# Antibody mutations at the interface with an Acb2/Tad1 hairpin domain

The target was the Acb2/Tad1 hairpin domain-containing protein: MTKSNGFVQVKWQDGVVTDNGVNGVQINDVLNVALERLQELNKQYPCRENSIAITKLEEAMMWQDKRTKDRVKRGVEGTYQA

The starting antibody Fv, numbered sequentially along each chain, was: VH: QVQLQESGPGLVKPSETLSLTCTVSGFPVTISFMHWVRQAPGKGLEWLGVIYPDGDKDYNTPFTSRLTISVDTSKNQFSLKLSSVTAADTAVYYCARSLSLPFRHWGQGTLVTVSS VL: EIVLTQSPDFQSVTPKEKVTITCRASQSVGTYLHWYQQKPDQSPKLLIKHISSLHSGIPSRFSGSGSGTDFTLTINSLEAEDAATYYCQQDYGAPDTFGQGTKLEIK

Predicted structure:
């Protein structure tokens, strides 16, 4: 699925990687961009709100990683199967 | 600041159970993948297993019958038990944390010697 | 199980030379291929994550490349402090696995 708008442009992976190769990004790629920026800001200007936001982004990415690990364990990663 | 520290007996007798604890500070153990990795003297790194935040676990194939990884959330600790040890289990044991899948944080390691 | 095979096992090199270490996976690991440095009596240290992303604080002389099953760690002007053992690691599928290691010594 491909999305594009003014200041934010995202090309999502179109089709499963095993069939189509890498042709776009996954959720964690986008989350990592936000995480890295927040980490830069929080290093320069530490604050409680950004520290909490960083933790929540890390948790979201962790659950995406866990979903991938479970799908690999079941033999369905890179396919259309749930 | 994230810190990991292994603790446990440095000497274990053959056929007994090796038991180690990893004490974690700087984050709750419930929000990361927590791993055990070992290294026999002069040898490479060997991944042992992981516990996930939902309590699921994966063990390296040779260890599936002997290895137990558990978490104590009240103490913010992870544990390793490896049963029926032999001299081949002599190694430095590391606990490690992964977030976004690479091993970003490692403990200092603890040497466990299996000897009569 | 995904086996990672590194080459060479050992290399003795002169400072300022370019060093190339390879890692071959028995099946595709996507971007889940990482590199670690381990000096004697120390814990491993993350160098490169997801094939080519340099970890924070790692000197730019380190780089990673590759895709699918074939991956390379490059050190573009070896420093004396780079004497260490280097490991590739995949975390695409359980069990997580490491390559057997490549030991670099400095002449």
């Amino acid at each position: 699925m491909t999305k594009s708008n003014g200041f934010v442009q995202v090309k999502w992976q179109d089709g499963v990687v095993t069939d189509n190769g890498v042709n776009g990004v996954q959720i964690n790629d986008v989350l990592n961009v936000a995480l890295e920026r927040l980490q830069e800001l929080n290093k320069q200007y530490p604050c409680r709100e950004n520290s909490i936001a960083i933790t929540k982004l890390e948790e979201a990415m962790m659950w995406q990683d866990k979903r991938t690990k479970d799908r690999v364990k079941r033999g369905v990663e890179g396919t259309y199967q749930a | 600041q994230v810190q990991l520290q292994e603790s446990g007996p440095g000497l274990v007798k053959p056929s007994e159970t090796l038991s180690l604890t990893c004490t974690v500070s700087g984050f709750p153990v419930t929000i990361s993948f927590m791993h055990w990795v070992r290294q026999a003297p002069g040898k490479g790194l060997e991944w042992l297993g992981v516990i996930y935040p939902d309590g699921d676990k994966d063990y390296n194939t040779p260890f599936t019958s002997r290895l137990t990884i558990s978490v104590d959330t009240s103490k913010n600790q992870f544990s390793l038990k490896l049963s029926s040890v032999t001299a081949a289990d002599t190694a430095v044991y590391y606990c490690a944390r992964s977030l976004s899948l690479p091993f970003r944080h490692w403990g200092q390691g603890t040497l466990v010697t299996v000897s009569s | 199980e995904i086996v990672l095979t590194q080459s060479p096992d050992f290399q003795s090199v002169t400072p300022k030379e370019k060093v190339t270490i390879t890692c071959r996976a028995s099946q595709s690991v996507g971007t889940y291929l990482h590199w670690y440095q381990q000096k004697p009596d120390q814990s491993p240290k993350l160098l490169i994550k997801h094939i080519s992303s340099l970890h924070s604080g790692i000197p730019s002389r380190f780089s990673g490349s590759g895709s699918g099953t074939d991956f390379t760690l490059t050190i573009n002007s070896l420093e004396a402090e780079d004497a260490a053992t280097y490991y590739c690691q995949q975390d695409y599928g359980a069990p997580d696995t490491f390559g057997q290691g490549t030991k670099l010594e400095i002449k």

All structures here were computed, and every binding outcome was inferred from them rather than measured.

## The heavy-chain loops

Round 1 tested heavy K57→R in CDR-H2, where the lysine only grazed target K73. The prediction flagged the mutation as possibly neutral for affinity. The arginine grazed K73 in the same way, so exchanging one long, positive side chain for another probably changed little at this marginal contact. The starting design remained the current lead.

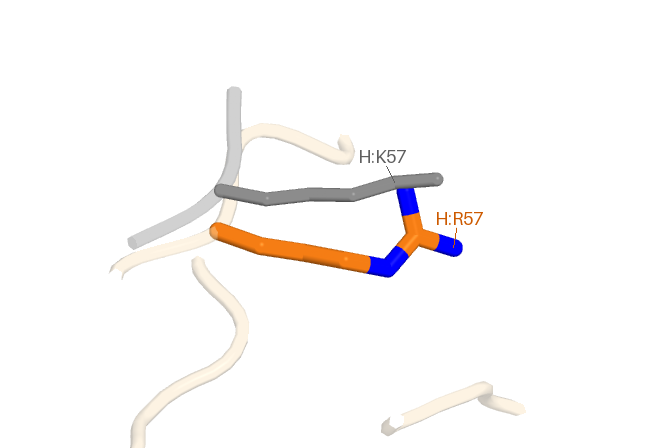
Heavy K57→R, with the old side chain in gray and the new in orange; target residues are blue in close-ups, but none was near enough to draw here. These views use one predicted model apiece and draw its polar contacts as dashes; the text goes by what most predictions agree on, which may be fewer bonds.

Round 2 made heavy F33→Y in CDR-H1, adding a hydroxyl to a ring that lay against target M62, D65 and K66. The modelled effect on binding was unfavorable, and phenylalanine stayed. The variant could not be placed on the target with confidence, leaving no contacts to explain the result. One possibility is that the site had no room for an added polar group.

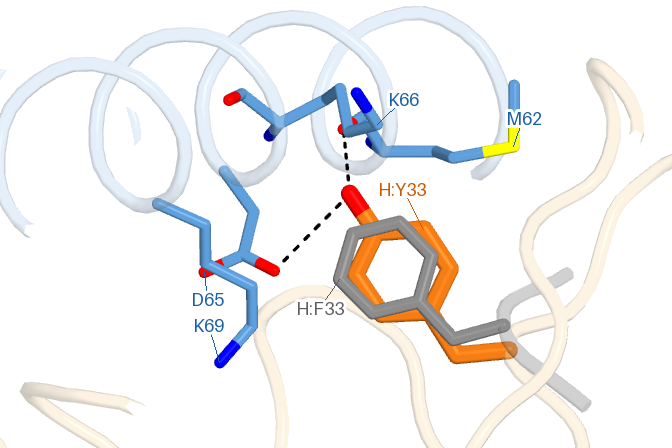
Heavy F33→Y with target M62, D65, K66 and K69.

Round 3 examined heavy L101→H in CDR-H3, where the leucine had no consistent contact with the target. The prediction suggested that histidine might make the antibody a less potent binder than the current lead, and it was dropped. No reliable complex emerged. The leucine may have supported the loop's shape in a way that a polar ring could not.

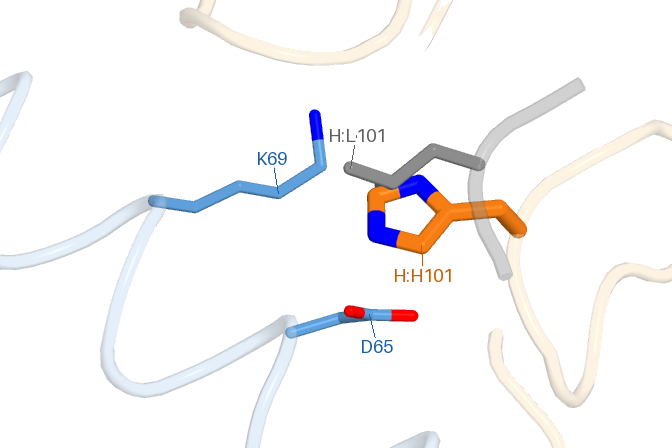
Heavy L101→H beside target D65 and K69.

Round 4 moved next door with heavy S100→D. The serine rested against target M61 and made a backbone hydrogen bond to target D65. In predicted affinity the variant came out far ahead, and it became the current lead.

The aspartate kept the backbone bond and now both touched and hydrogen-bonded to target N28. Elsewhere, heavy R97 formed a salt bridge with target E58, heavy P28 met target T55, and heavy L99 reached target M61. Heavy P53 and D54 lost contact with target W63, while heavy D56 no longer sat close to the like-charged target D70. The new hydrogen bond and this wider resettling probably outweighed the cost of placing a carboxylate near target D29 and D65.

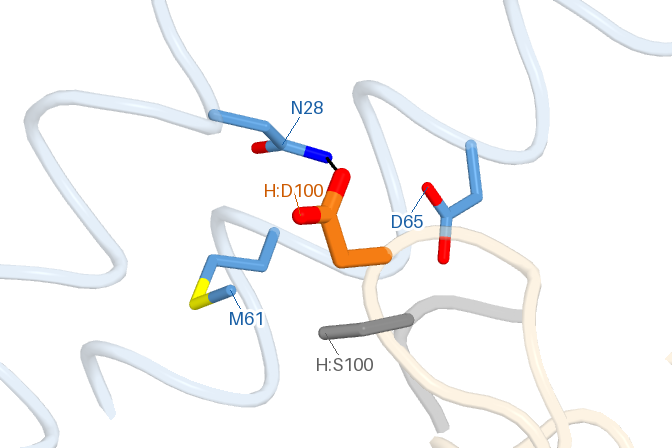
Heavy S100→D with target N28, M61 and D65.

Round 5 reversed a charge in CDR-H2 with heavy D56→R. The aspartate formed salt bridges with target K66 and K73. The mutation was flagged for a large predicted loss of affinity and was set aside. The variant's position on the target was uncertain, but a positive side chain facing two lysines would plausibly turn attraction into repulsion.

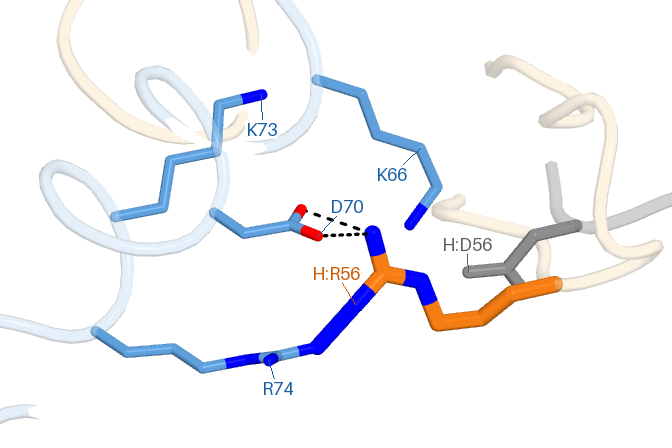
Heavy D56→R among target K66, D70, K73 and R74.

## The light-chain loops

Round 6 tried light T31→V in CDR-L1, where the threonine brushed target V22 in a loop. No appreciable effect on binding was predicted, and the current lead stood. Valine, similar in shape but nonpolar, also just brushed V22. The contact was probably too glancing for polarity to matter.

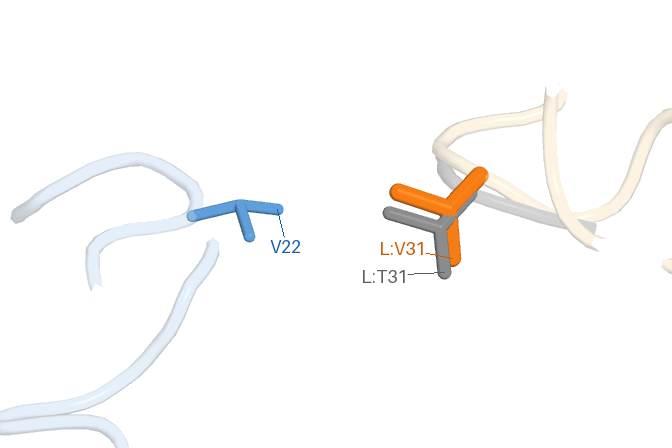
Light T31→V next to target V22.

Round 7 introduced light D91→S in CDR-L3. The aspartate engaged target K69 through a backbone hydrogen bond. The model indicated that serine might render the antibody more potent at binding, and the mutation joined the current lead.

The backbone bond persisted and no new contact appeared, so the contacts did not explain the gain. Perhaps the carboxylate had been costly to draw out of water without a salt bridge in return, a cost that a small neutral residue would reduce.

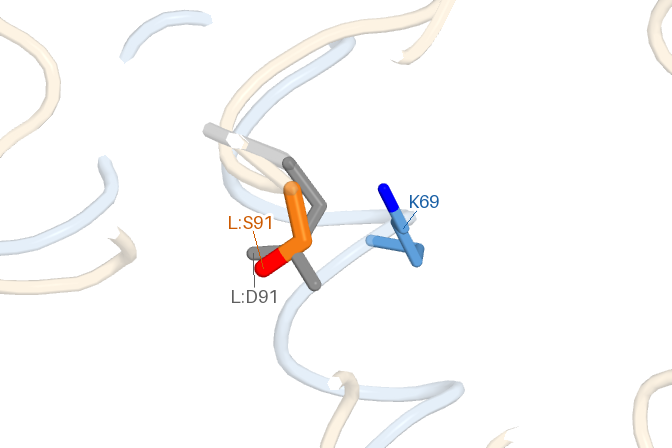
Light D91→S with target K69.

Round 8 tested light G30→R in CDR-L1, at a glycine with no stable target contact. Set against the current lead, the variant's computed affinity came out about even, and it was not kept. The arginine did reach target T18 and hydrogen-bond to the backbone of target E77. The cost of ordering a long, flexible side chain may have cancelled the value of those contacts.

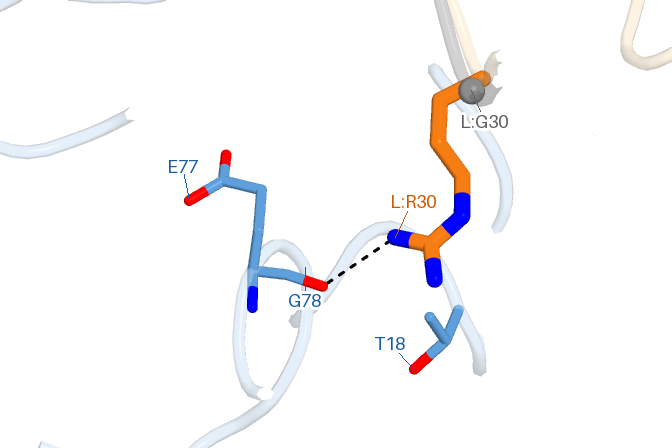
Light G30→R with target T18, E77 and G78.

Round 9 made light Y92→F in CDR-L3, where the tyrosine leaned on target V72. The prediction marked this as probably making no difference to affinity, so tyrosine stayed. Phenylalanine leaned on V72 too, which suggested that the ring supplied the contact and the hydroxyl added little.

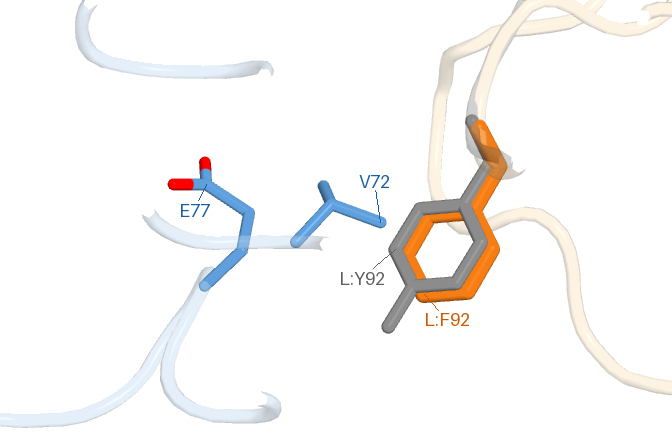
Light Y92→F near target V72 and E77.

## CDR-H3 and CDR-H2 against the target helices

Round 10 examined heavy R104→H in CDR-H3, where the arginine hydrogen-bonded to target N32. The mutation was computed to be unfavorable for binding and was discarded. Histidine held no lasting contact with the target, probably because it was too short to span the gap. The salt bridge between heavy D56 and target K73 also disappeared.

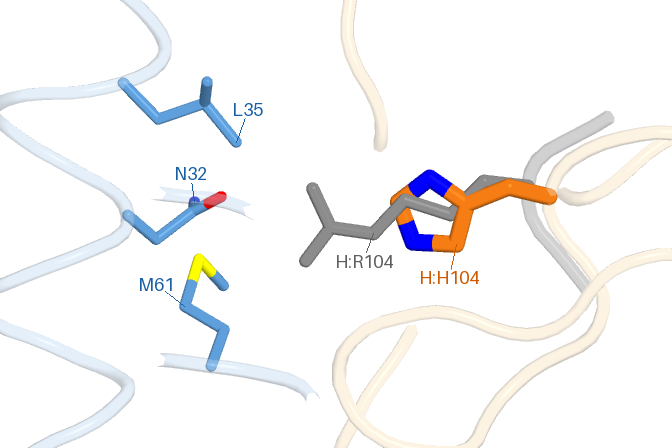
Heavy R104→H with target N32, L35 and M61.

Round 11 lengthened an acidic side chain in CDR-H2 with heavy D54→E. The aspartate formed a salt bridge with target K66. The variant was expected to bind about as potently as the current lead, which was retained. Glutamate lay against target W63 instead of pairing with K66, and heavy D56 lost its bridge to target K73. The added packing may have roughly offset the lost charge pairs.

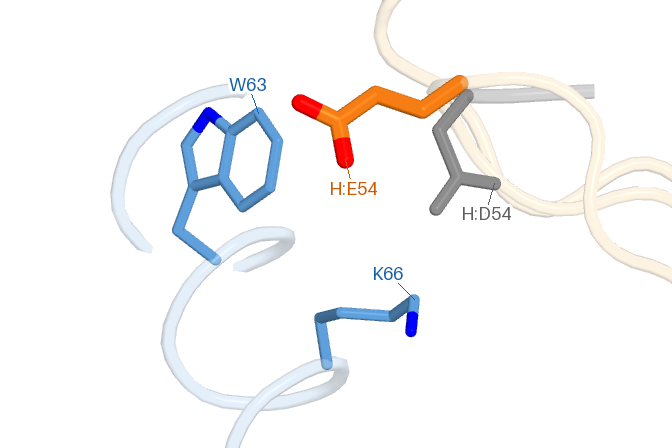
Heavy D54→E beside target W63 and K66.

Round 12 changed the neighboring residue with heavy P53→I. In the current lead, the proline touched only target M62. The variant came out ahead in predicted affinity and took over as the current lead.

Isoleucine spread across target E59, M62 and W63. Heavy D54 gained packing against target W63 and K66, as did heavy Y52 against target K69. Salt bridges were lost between heavy D56 and target K73, and between light K49 and target E36. The larger, branched side chain probably covered the methionine and tryptophan surface well enough to outweigh those losses.

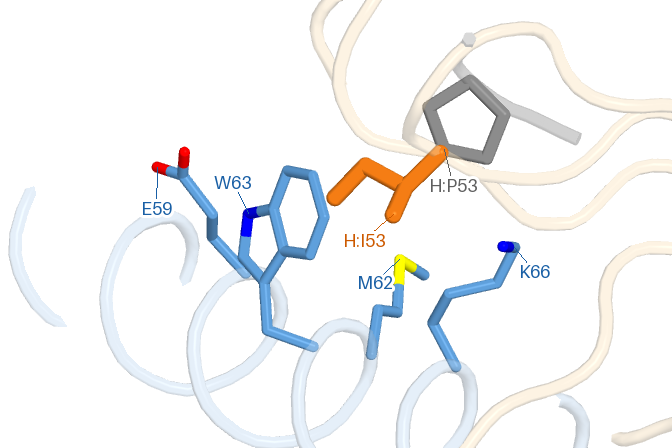
Heavy P53→I with target E59, M62, W63 and K66.

## The target surface from M62 to K73

Round 13 tested light D96→S in CDR-L3, where the aspartate formed a salt bridge with target K69. The prediction flagged a large loss of affinity, and aspartate stayed.

Serine made no persistent target contact. Light K49 regained its bridge to target E36, but heavy P28, I53 and R97 lost their packing against target T55, E59 and M62, respectively. The charge pair with K69 therefore seemed to help seat the whole antibody. The same substitution had been favored at light position 91, where the contact with K69 ran through the backbone and survived the change.

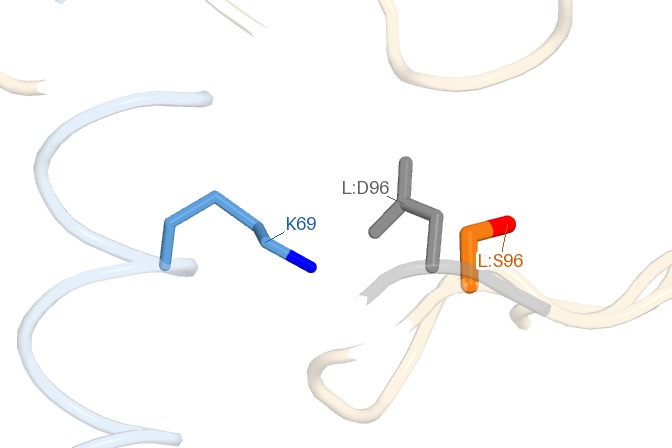
Light D96→S with target K69.

Round 14 returned to CDR-H1 with heavy F33→K. The phenylalanine still lay against target M62, D65 and K66. The modelled effect on binding was strongly unfavorable, and the mutation was rejected.

Lysine only skimmed target M62, D65 and K69. Heavy F27 picked up contacts with target T55 and E58, while heavy L101 lost the contact it had by then made with target K69. The likely trouble was the loss of the ring's broad surface, compounded by a positive charge near the target's lysines.

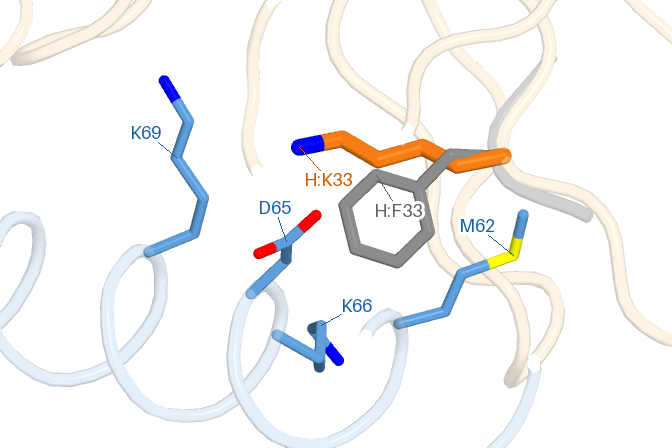
Heavy F33→K among target M62, D65, K66 and K69.

Round 15 made heavy F33→A, replacing the same ring over target M62, D65 and K66 with a small side chain. The prediction suggested a less potent binder than the current lead, which again stood.

Alanine scarcely reached target M62. Heavy I53 lost its packing against target E59 and M62, and heavy P28 left target T55. Heavy D56 recovered its bridge to target K73, but heavy D54 came near the like-charged target D70. Together with the tyrosine and lysine variants, this pointed to a site suited to a bulky, wholly nonpolar ring.

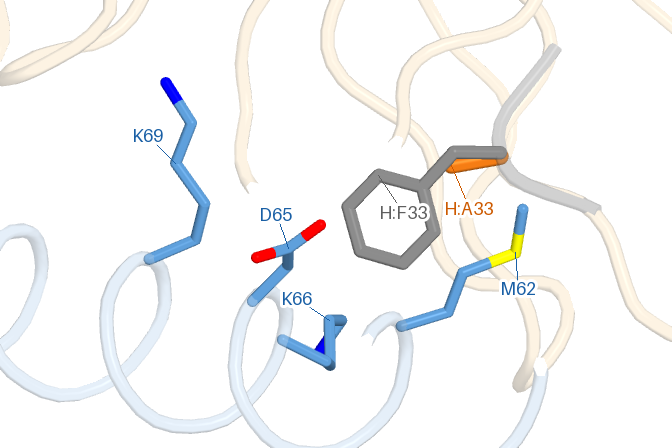
Heavy F33→A with target M62, D65, K66 and K69.

Round 16 tried heavy D58→P in CDR-H2, where the aspartate formed a salt bridge with target K73. The variant's predicted affinity came out behind that of the current lead, and it was not adopted. Proline had no consistent target contact, and heavy D56 lost its bridge to target K66. Removing the charge probably contributed, and proline's rigid backbone may also have shifted the neighboring residues.

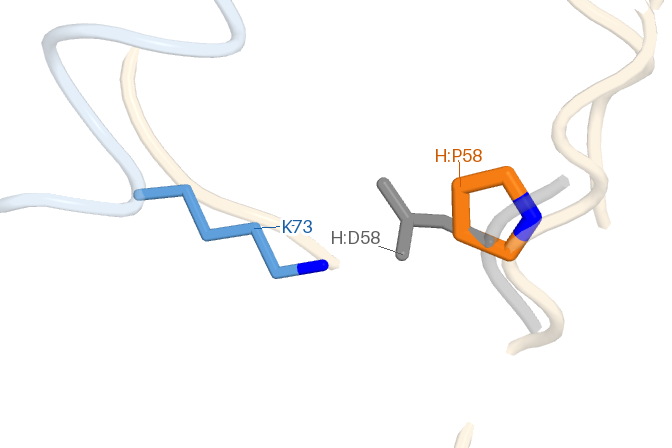
Heavy D58→P beside target K73.

## The interface as a whole

The best-ranked design carried heavy S100→D, light D91→S and heavy P53→I. It was predicted to bind far better than the starting design, and its interface was modelled with confidence.

Its sequence was: VH: QVQLQESGPGLVKPSETLSLTCTVSGFPVTISFMHWVRQAPGKGLEWLGVIYIDGDKDYNTPFTSRLTISVDTSKNQFSLKLSSVTAADTAVYYCARSLDLPFRHWGQGTLVTVSS VL: EIVLTQSPDFQSVTPKEKVTITCRASQSVGTYLHWYQQKPDQSPKLLIKHISSLHSGIPSRFSGSGSGTDFTLTINSLEAEDAATYYCQQSYGAPDTFGQGTKLEIK

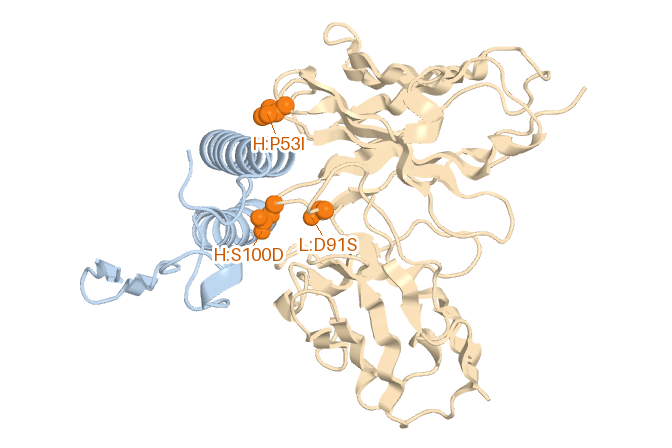
The whole final complex, with the target in pale blue, the antibody in pale orange and the side chains that differ from the start as orange spheres.

The predictions favored a binder that laid nonpolar side chains over the helical surface around target M62. Phenylalanine was preferred at heavy 33 and isoleucine at heavy 53, with heavy I31, Y52 and L99 packing alongside. They also favored acidic partners for the target's lysines, above all light D96 for K69 and heavy D56 for K66, followed by heavy D58 for K73.

In CDR-H3, the models preferred aspartate at heavy 100 to bond with target N28 and a long arginine at heavy 104 to reach target N32. Leucine outranked histidine at heavy 101. At light 91, where the bond came from the backbone, neutral serine outranked aspartate. Heavy 54 and 57 and light 30, 31 and 92 tolerated the mutations tried without a clear gain.

The predictions argued against shrinking the ring at heavy 33 or making that position polar, shortening heavy 104, removing the acids at light 96 and heavy 58, and pointing a positive charge at target K66 and K73.